User: What surface does this nanobody cover on its target, a PemK-like, MazF-like toxin of a type II toxin-antitoxin system?

Target: MAQRIVRRGSIVLVRYPFTDLSNTKVRPAVVLTPDHLIRRLDDVLCLFVSSSIPAELLPTDFILEPGNSSFPGAGLKYRSVFRTHKLALLDKSLVLRVLGELDRDLMNEIEERLQIVLGL

Starting nanobody: QLQLQESGPGLVKPSETLSLTCTVSGGSVTDLDYSWGWIRQPPGKGLEWIGHIYYGEGTDYNPSLENRVTISVDTSKNQFSLKLSSVTAADTAVYYCARGDLLRDSEDGFDYRGQGTLVTVSS

A model of the two together, with the target as the first chain:
Amino acid sequence: MAQRIVRRGSIVLVRYPFTDLSNTKVRPAVVLTPDHLIRRLDDVLCLFVSSSIPAELLPTDFILEPGNSSFPGAGLKYRSVFRTHKLALLDKSLVLRVLGELDRDLMNEIEERLQIVLGL
Amino acid sequence: QLQLQESGPGLVKPSETLSLTCTVSGGSVTDLDYSWGWIRQPPGKGLEWIGHIYYGEGTDYNPSLENRVTISVDTSKNQFSLKLSSVTAADTAVYYCARGDLLRDSEDGFDYRGQGTLVTVSS
């Protein structure tokens, strides 16, 4: 069985345990941790992906449209928002499988907005 | 087209185990993009989430029920099931099997459900 390697830009399904123990959800996320750190650390920094588009978008939000030529490689199925303030540090054991990956153009869109969110 | 059909006894005695099966047609219980679960609606009350199973990935249960609930999959029959132990009259409800889409956010977490089956807990 071929295993897909998790790298920066991978779209993954993650199990996200909330502090509210009444609910655990599985949802897509993009891995942001650089590859050399992924190999050394027990966790990965992730940005959650949502198909629930907010009524008011922030300048730091990025919408990935299904019509985008890079969409098929992501392994998503729906119009998606990357709200770049929605970061989480997740233990690698919470990564269930790789769905796809963002190409360089899409990662540039995310990275530009992350700089704003982080004040860089 | 996806169809979900509940089956099982409509009457269960107190302290016994409620056992229901959902037959899936037009889809596969082994599809990794979906979860398979159960919800119920007691008479005159709102919907209550019971739990769901992801094939190969595990289960999540409503904490209020988790010590009494088991959800499992039978891949050979393309079915998934609910067992709820030690039932009381409070477990009388219409039970629905349901599918959730792991790639889509939704308020209730399910995009398809069956017609529902009434289970009455009574002596």

Reply: It covers several strands and neighbouring loops, a patch mixing hydrophobic, small polar and positively charged side chains. Every structure and outcome here is computed, not measured. Numbering runs sequentially along each chain, without an antibody scheme. Each step makes one replacement in the template, the best binder so far.

User: Up, down or flat: how does R104P in CDR3 affect binding?

Reply: Sharply down, by prediction. Arginine rests against target Y78, while the proline variant has no reliable pose. Proline's constrained backbone may distort the loop.

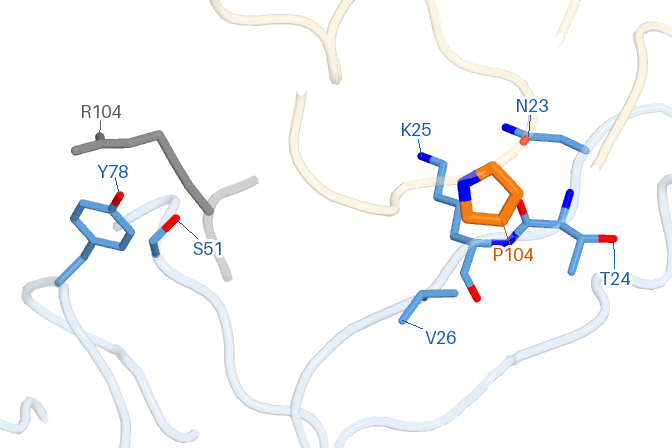
R104P overlaid on the template's pose near target V26, S51 and Y78, with the old side chain gray, the new orange and target residues blue. Here and below, any dashes link polar atoms that lie close in one sampled model; a bond that most other predictions lack is treated as absent in the text.

User: Evaluate the effect of R104M on affinity.

Reply: Predicted affinity decreases. Methionine also lies against target Y78, so arginine's charge or flat guanidinium group may contribute something extra.

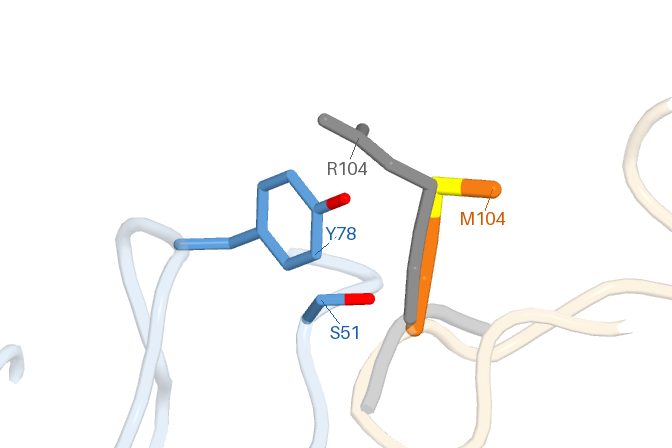
R104M beside target S51 and Y78.

User: Would D101G in CDR3 disrupt binding?

Reply: Yes, severe disruption is predicted. Aspartate touches and hydrogen-bonds to target Y78; with glycine, no dependable pose emerges. Losing that anchor and adding flexibility could both matter.

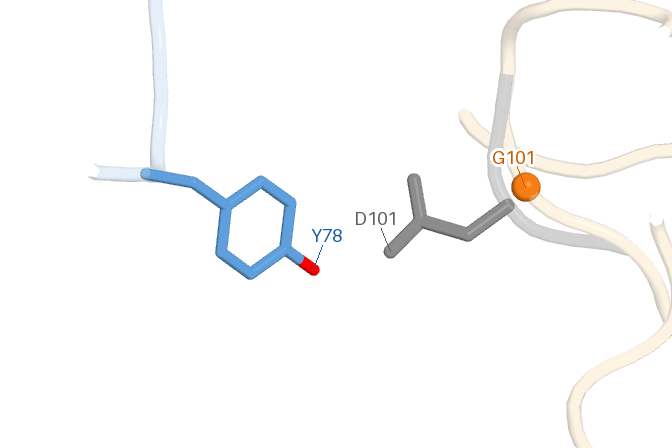
D101G overlaid on the template's pose near target Y78.

User: Does R104S give stronger binding than the template?

Reply: No, modelled binding weakens. Serine keeps contact with target Y78, again suggesting that merely touching the ring cannot replace arginine.

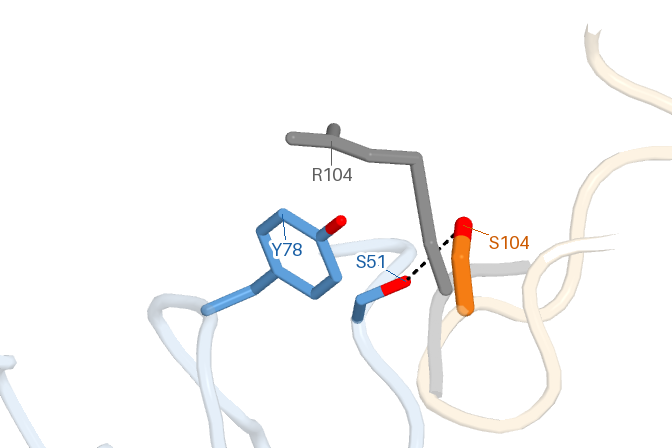
R104S beside target S51 and Y78.

User: Would you expect E107D in CDR3 to loosen the binder's hold?

Reply: No, the expected hold is about the same. Glutamate has no consistent partner and aspartate only grazes target K25, so shortening this acid seems to matter little. The starting design remains the template.

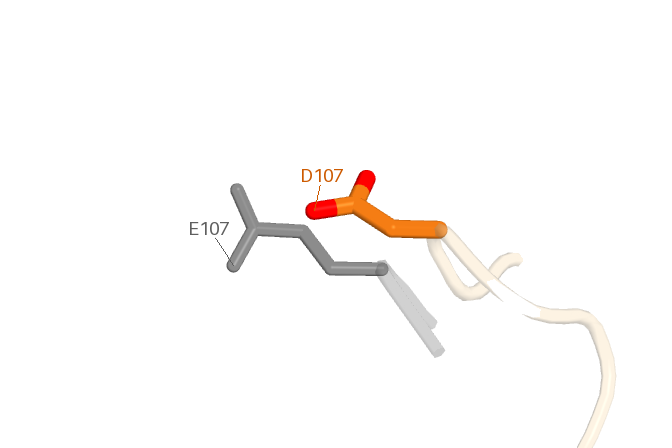
E107D, with no target residue near enough to draw.

User: Up, down or flat for L103F in CDR3?

Reply: Up, the predictions say. Leucine sits against target K77, Y78 and L99; phenylalanine also reaches L76, probably filling this largely nonpolar recess better. Although binder L32 loses its packing and D33 its salt bridge with target R97, F103 joins the template.

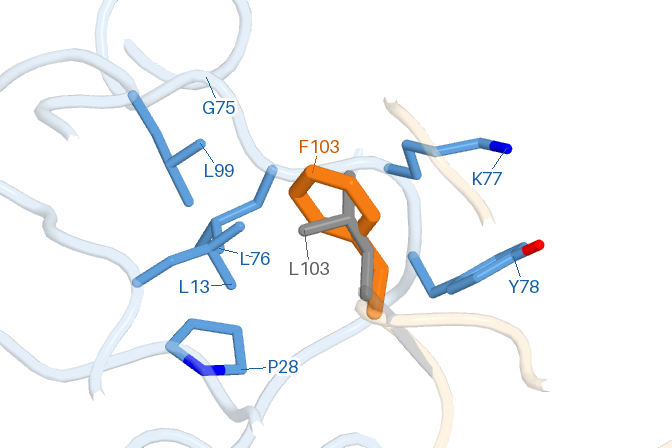
L103F among target L76, K77, Y78 and L99.

User: What does D60Q in CDR2 do to affinity?

Reply: Computed affinity decreases. Aspartate forms a salt bridge with target R15 and leans on T24. Neutral glutamine touches R15 and hydrogen-bonds to T24, which apparently cannot repay the lost charge pairing.

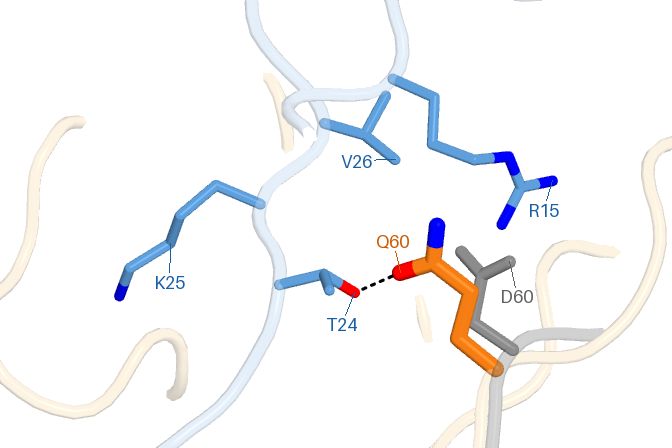
D60Q beside target R15 and T24.

User: Would L32Y in CDR1 disrupt binding?

Reply: Yes, predicted binding suffers. Both residues hydrogen-bond to target R97 through their backbone, so the contacts do not explain the decline.

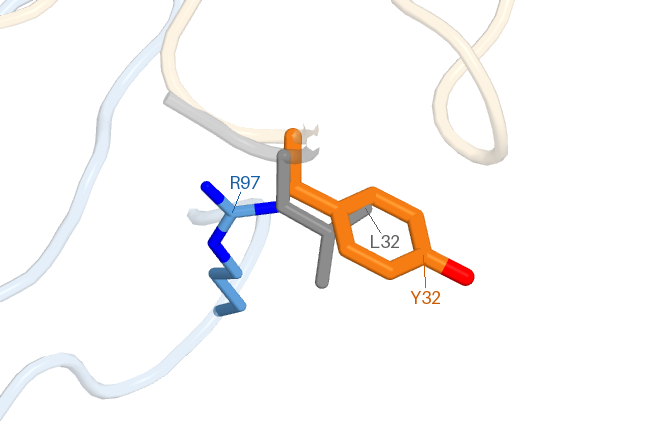
L32Y beside target R97.

User: Does L102F in CDR3 strengthen binding?

Reply: Yes, stronger binding is predicted, and F102 enters the template. Both residues meet target L13 and V26, but the ring may cover these hydrophobic side chains more fully. Nearby, the backbones of binder F103 and D108 gain hydrogen bonds to target S51 and N23 respectively, while binder D105 loses its bond to the S51 backbone.

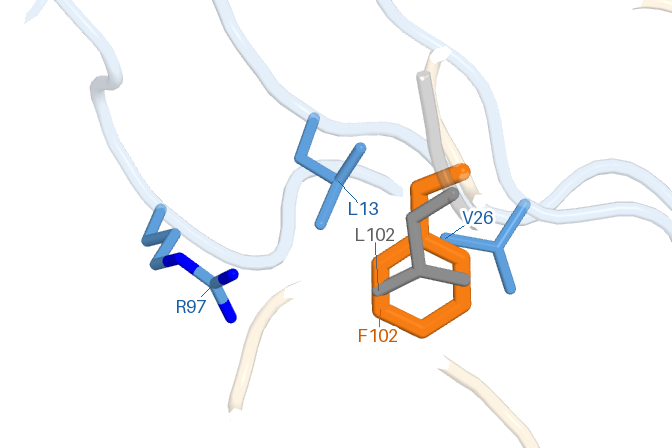
L102F beside target L13, V26 and R97.

User: Would D108L in CDR3 loosen the hold?

Reply: No, the modelled hold is essentially unchanged, and the template keeps D108. Its backbone hydrogen bond to target N23 gives way to glancing contact with N23 and K25. Binder F103 and E107 also lose backbone bonds, while binder N62 gains a bond to the target's S22 backbone, perhaps compensating.

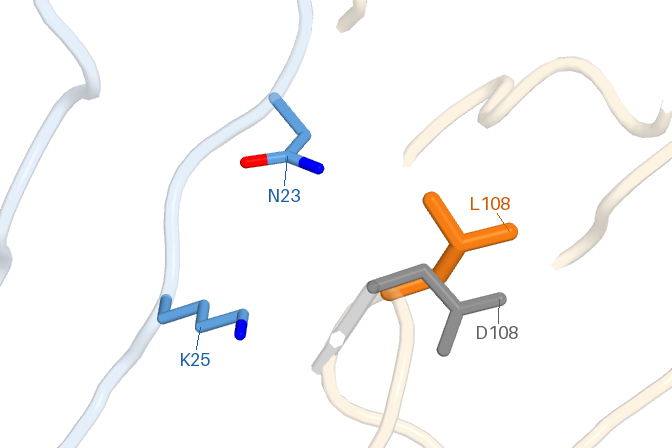
D108L beside target N23 and K25.

User: Is binding up, down or flat with F103L?

Reply: Far down, by prediction. Restoring leucine keeps target L76, K77 and Y78 and adds P28, but gives up L99 and the backbone hydrogen bond to S51. The ring appears especially valuable now that binder F102 is next door.

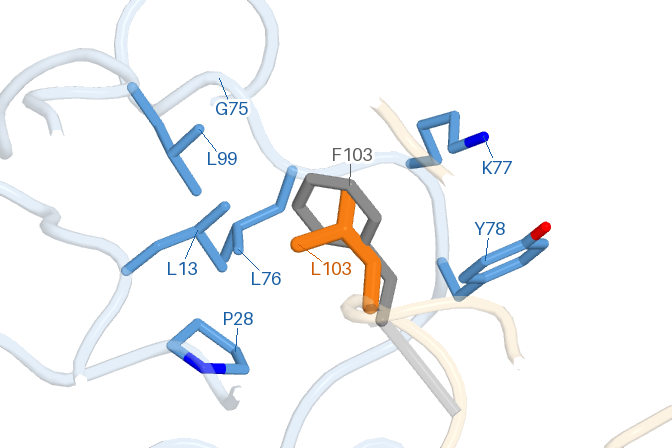
F103L among target P28, L76, K77, Y78 and L99.

User: Evaluate the effect of F103M on affinity.

Reply: Predicted affinity decreases. Methionine retains phenylalanine's partners, so a rigid ring may simply fit better than a flexible chain. Elsewhere, binder D101 gains a salt bridge to target K77, while binder W49 loses its packing against target T24 and binder E107 its backbone bond to target K25.

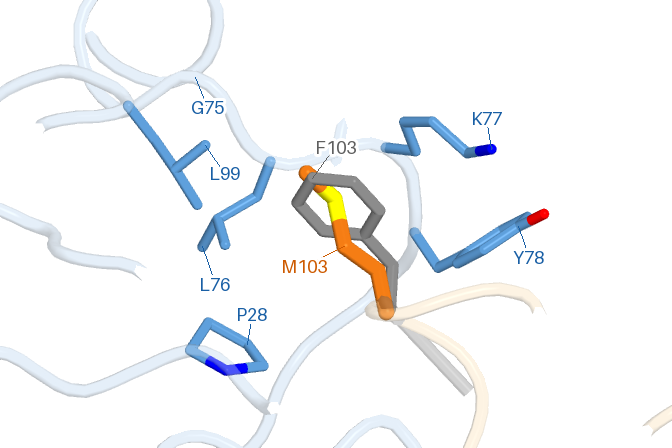
F103M among target L76, K77, Y78 and L99.

User: Would D33N in CDR1 disrupt binding?

Reply: No, computed binding looks undisturbed. The salt bridge to target K77 disappears, and asparagine only brushes K77 and R97, suggesting this charge pair contributes little. The template keeps D33.

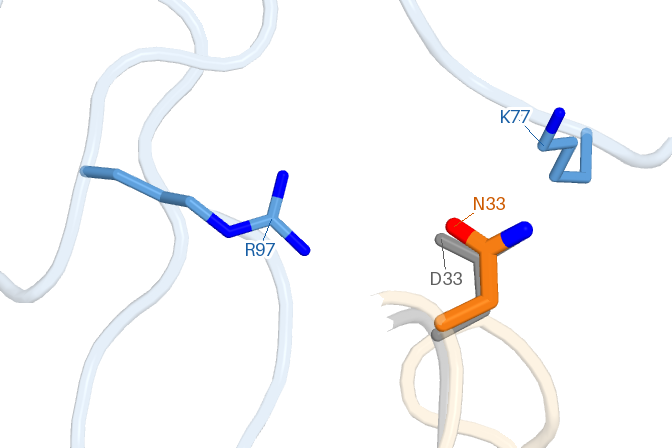
D33N beside target K77 and R97.

User: Does F102Y bind more strongly than the template?

Reply: No, binding is predicted to weaken. Either ring lies against target L13 and V26; tyrosine's hydroxyl may be poorly accommodated on that nonpolar surface.

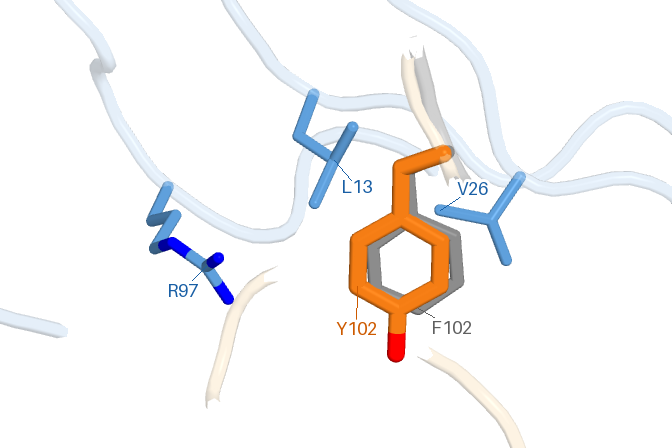
F102Y beside target L13, V26 and R97.

User: Would you expect H52N in CDR2 to loosen the hold?

Reply: Yes, the expected hold loosens. Histidine only skims target T24 and V26, whereas asparagine hydrogen-bonds to the T24 backbone. However, binder Y54 loses contact with target L96, so histidine may help position its neighbours.

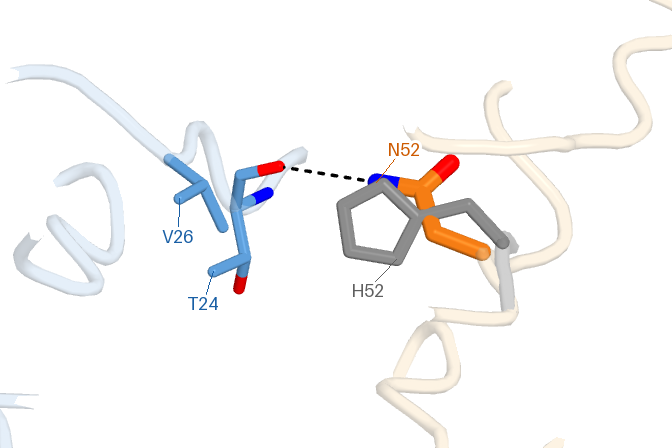
H52N beside target T24 and V26.

User: Up, down or flat for Y54L in CDR2?

Reply: Up, in the predictions, and L54 joins the template. Tyrosine hydrogen-bonds to target R15 and touches V26 and L96; leucine keeps only V26. Yet R15 gains a hydrogen bond from binder E57's backbone and packing from binder D60, suggesting the smaller side chain lets the loop settle around that arginine.

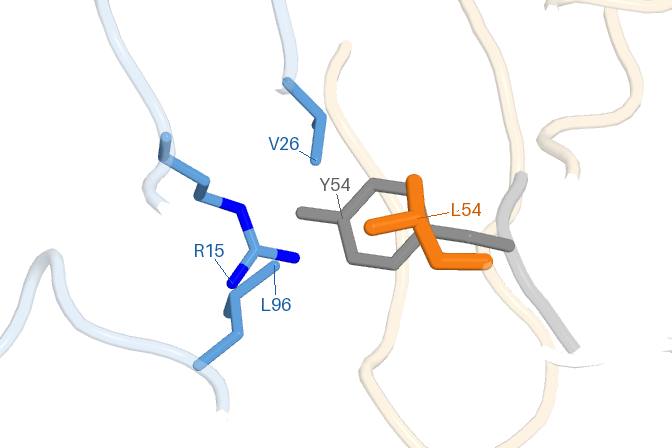
Y54L beside target R15, V26 and L96.

User: How does D101W affect affinity?

Reply: Predicted affinity falls steeply. Aspartate's hydrogen bond and packing with target Y78 give way to no trustworthy pose. Since both glycine and tryptophan fare badly, this position probably needs aspartate's compact, polar shape.

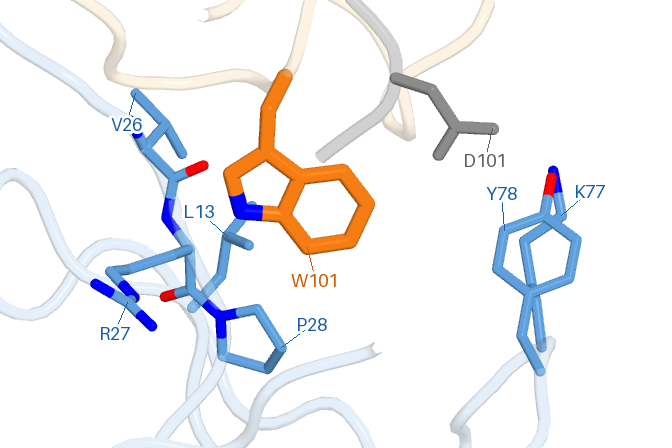
D101W overlaid on the template's pose near target V26, P28, K77 and Y78.

User: Which design comes out best overall?

Reply: The one carrying Y54L, L102F and L103F. It is predicted to bind far better than the starting nanobody, with a confidently modelled interface.

Final nanobody: QLQLQESGPGLVKPSETLSLTCTVSGGSVTDLDYSWGWIRQPPGKGLEWIGHILYGEGTDYNPSLENRVTISVDTSKNQFSLKLSSVTAADTAVYYCARGDFFRDSEDGFDYRGQGTLVTVSS

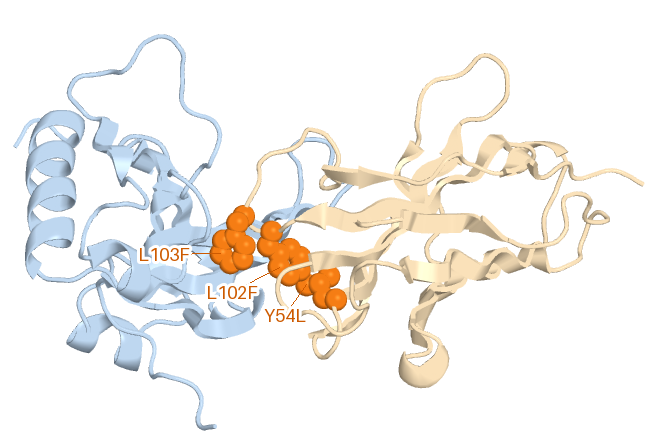
The final complex, with the target pale blue, the binder pale orange and the side chains from Y54L, L102F and L103F as orange spheres.

User: What does this target want from a binder?

Reply: The predictions favor an aromatic centre in CDR3: phenylalanine at 102 over target L13 and V26, and at 103 against target L76, K77, Y78 and L99. On either side, they favor aspartate at 101 and arginine at 104, both meeting target Y78. In CDR2, they favor histidine at 52, leucine at 54 against target V26, and aspartate at 60 to pair with target R15.

Binder positions 33, 107 and 108 tolerate the replacements tried. The predictions argue most strongly against glycine or tryptophan at 101, proline at 104, and leucine at 103 beside F102. They also discourage tyrosine at 32 or 102, methionine at 103, and giving up the charge at 60 or 104.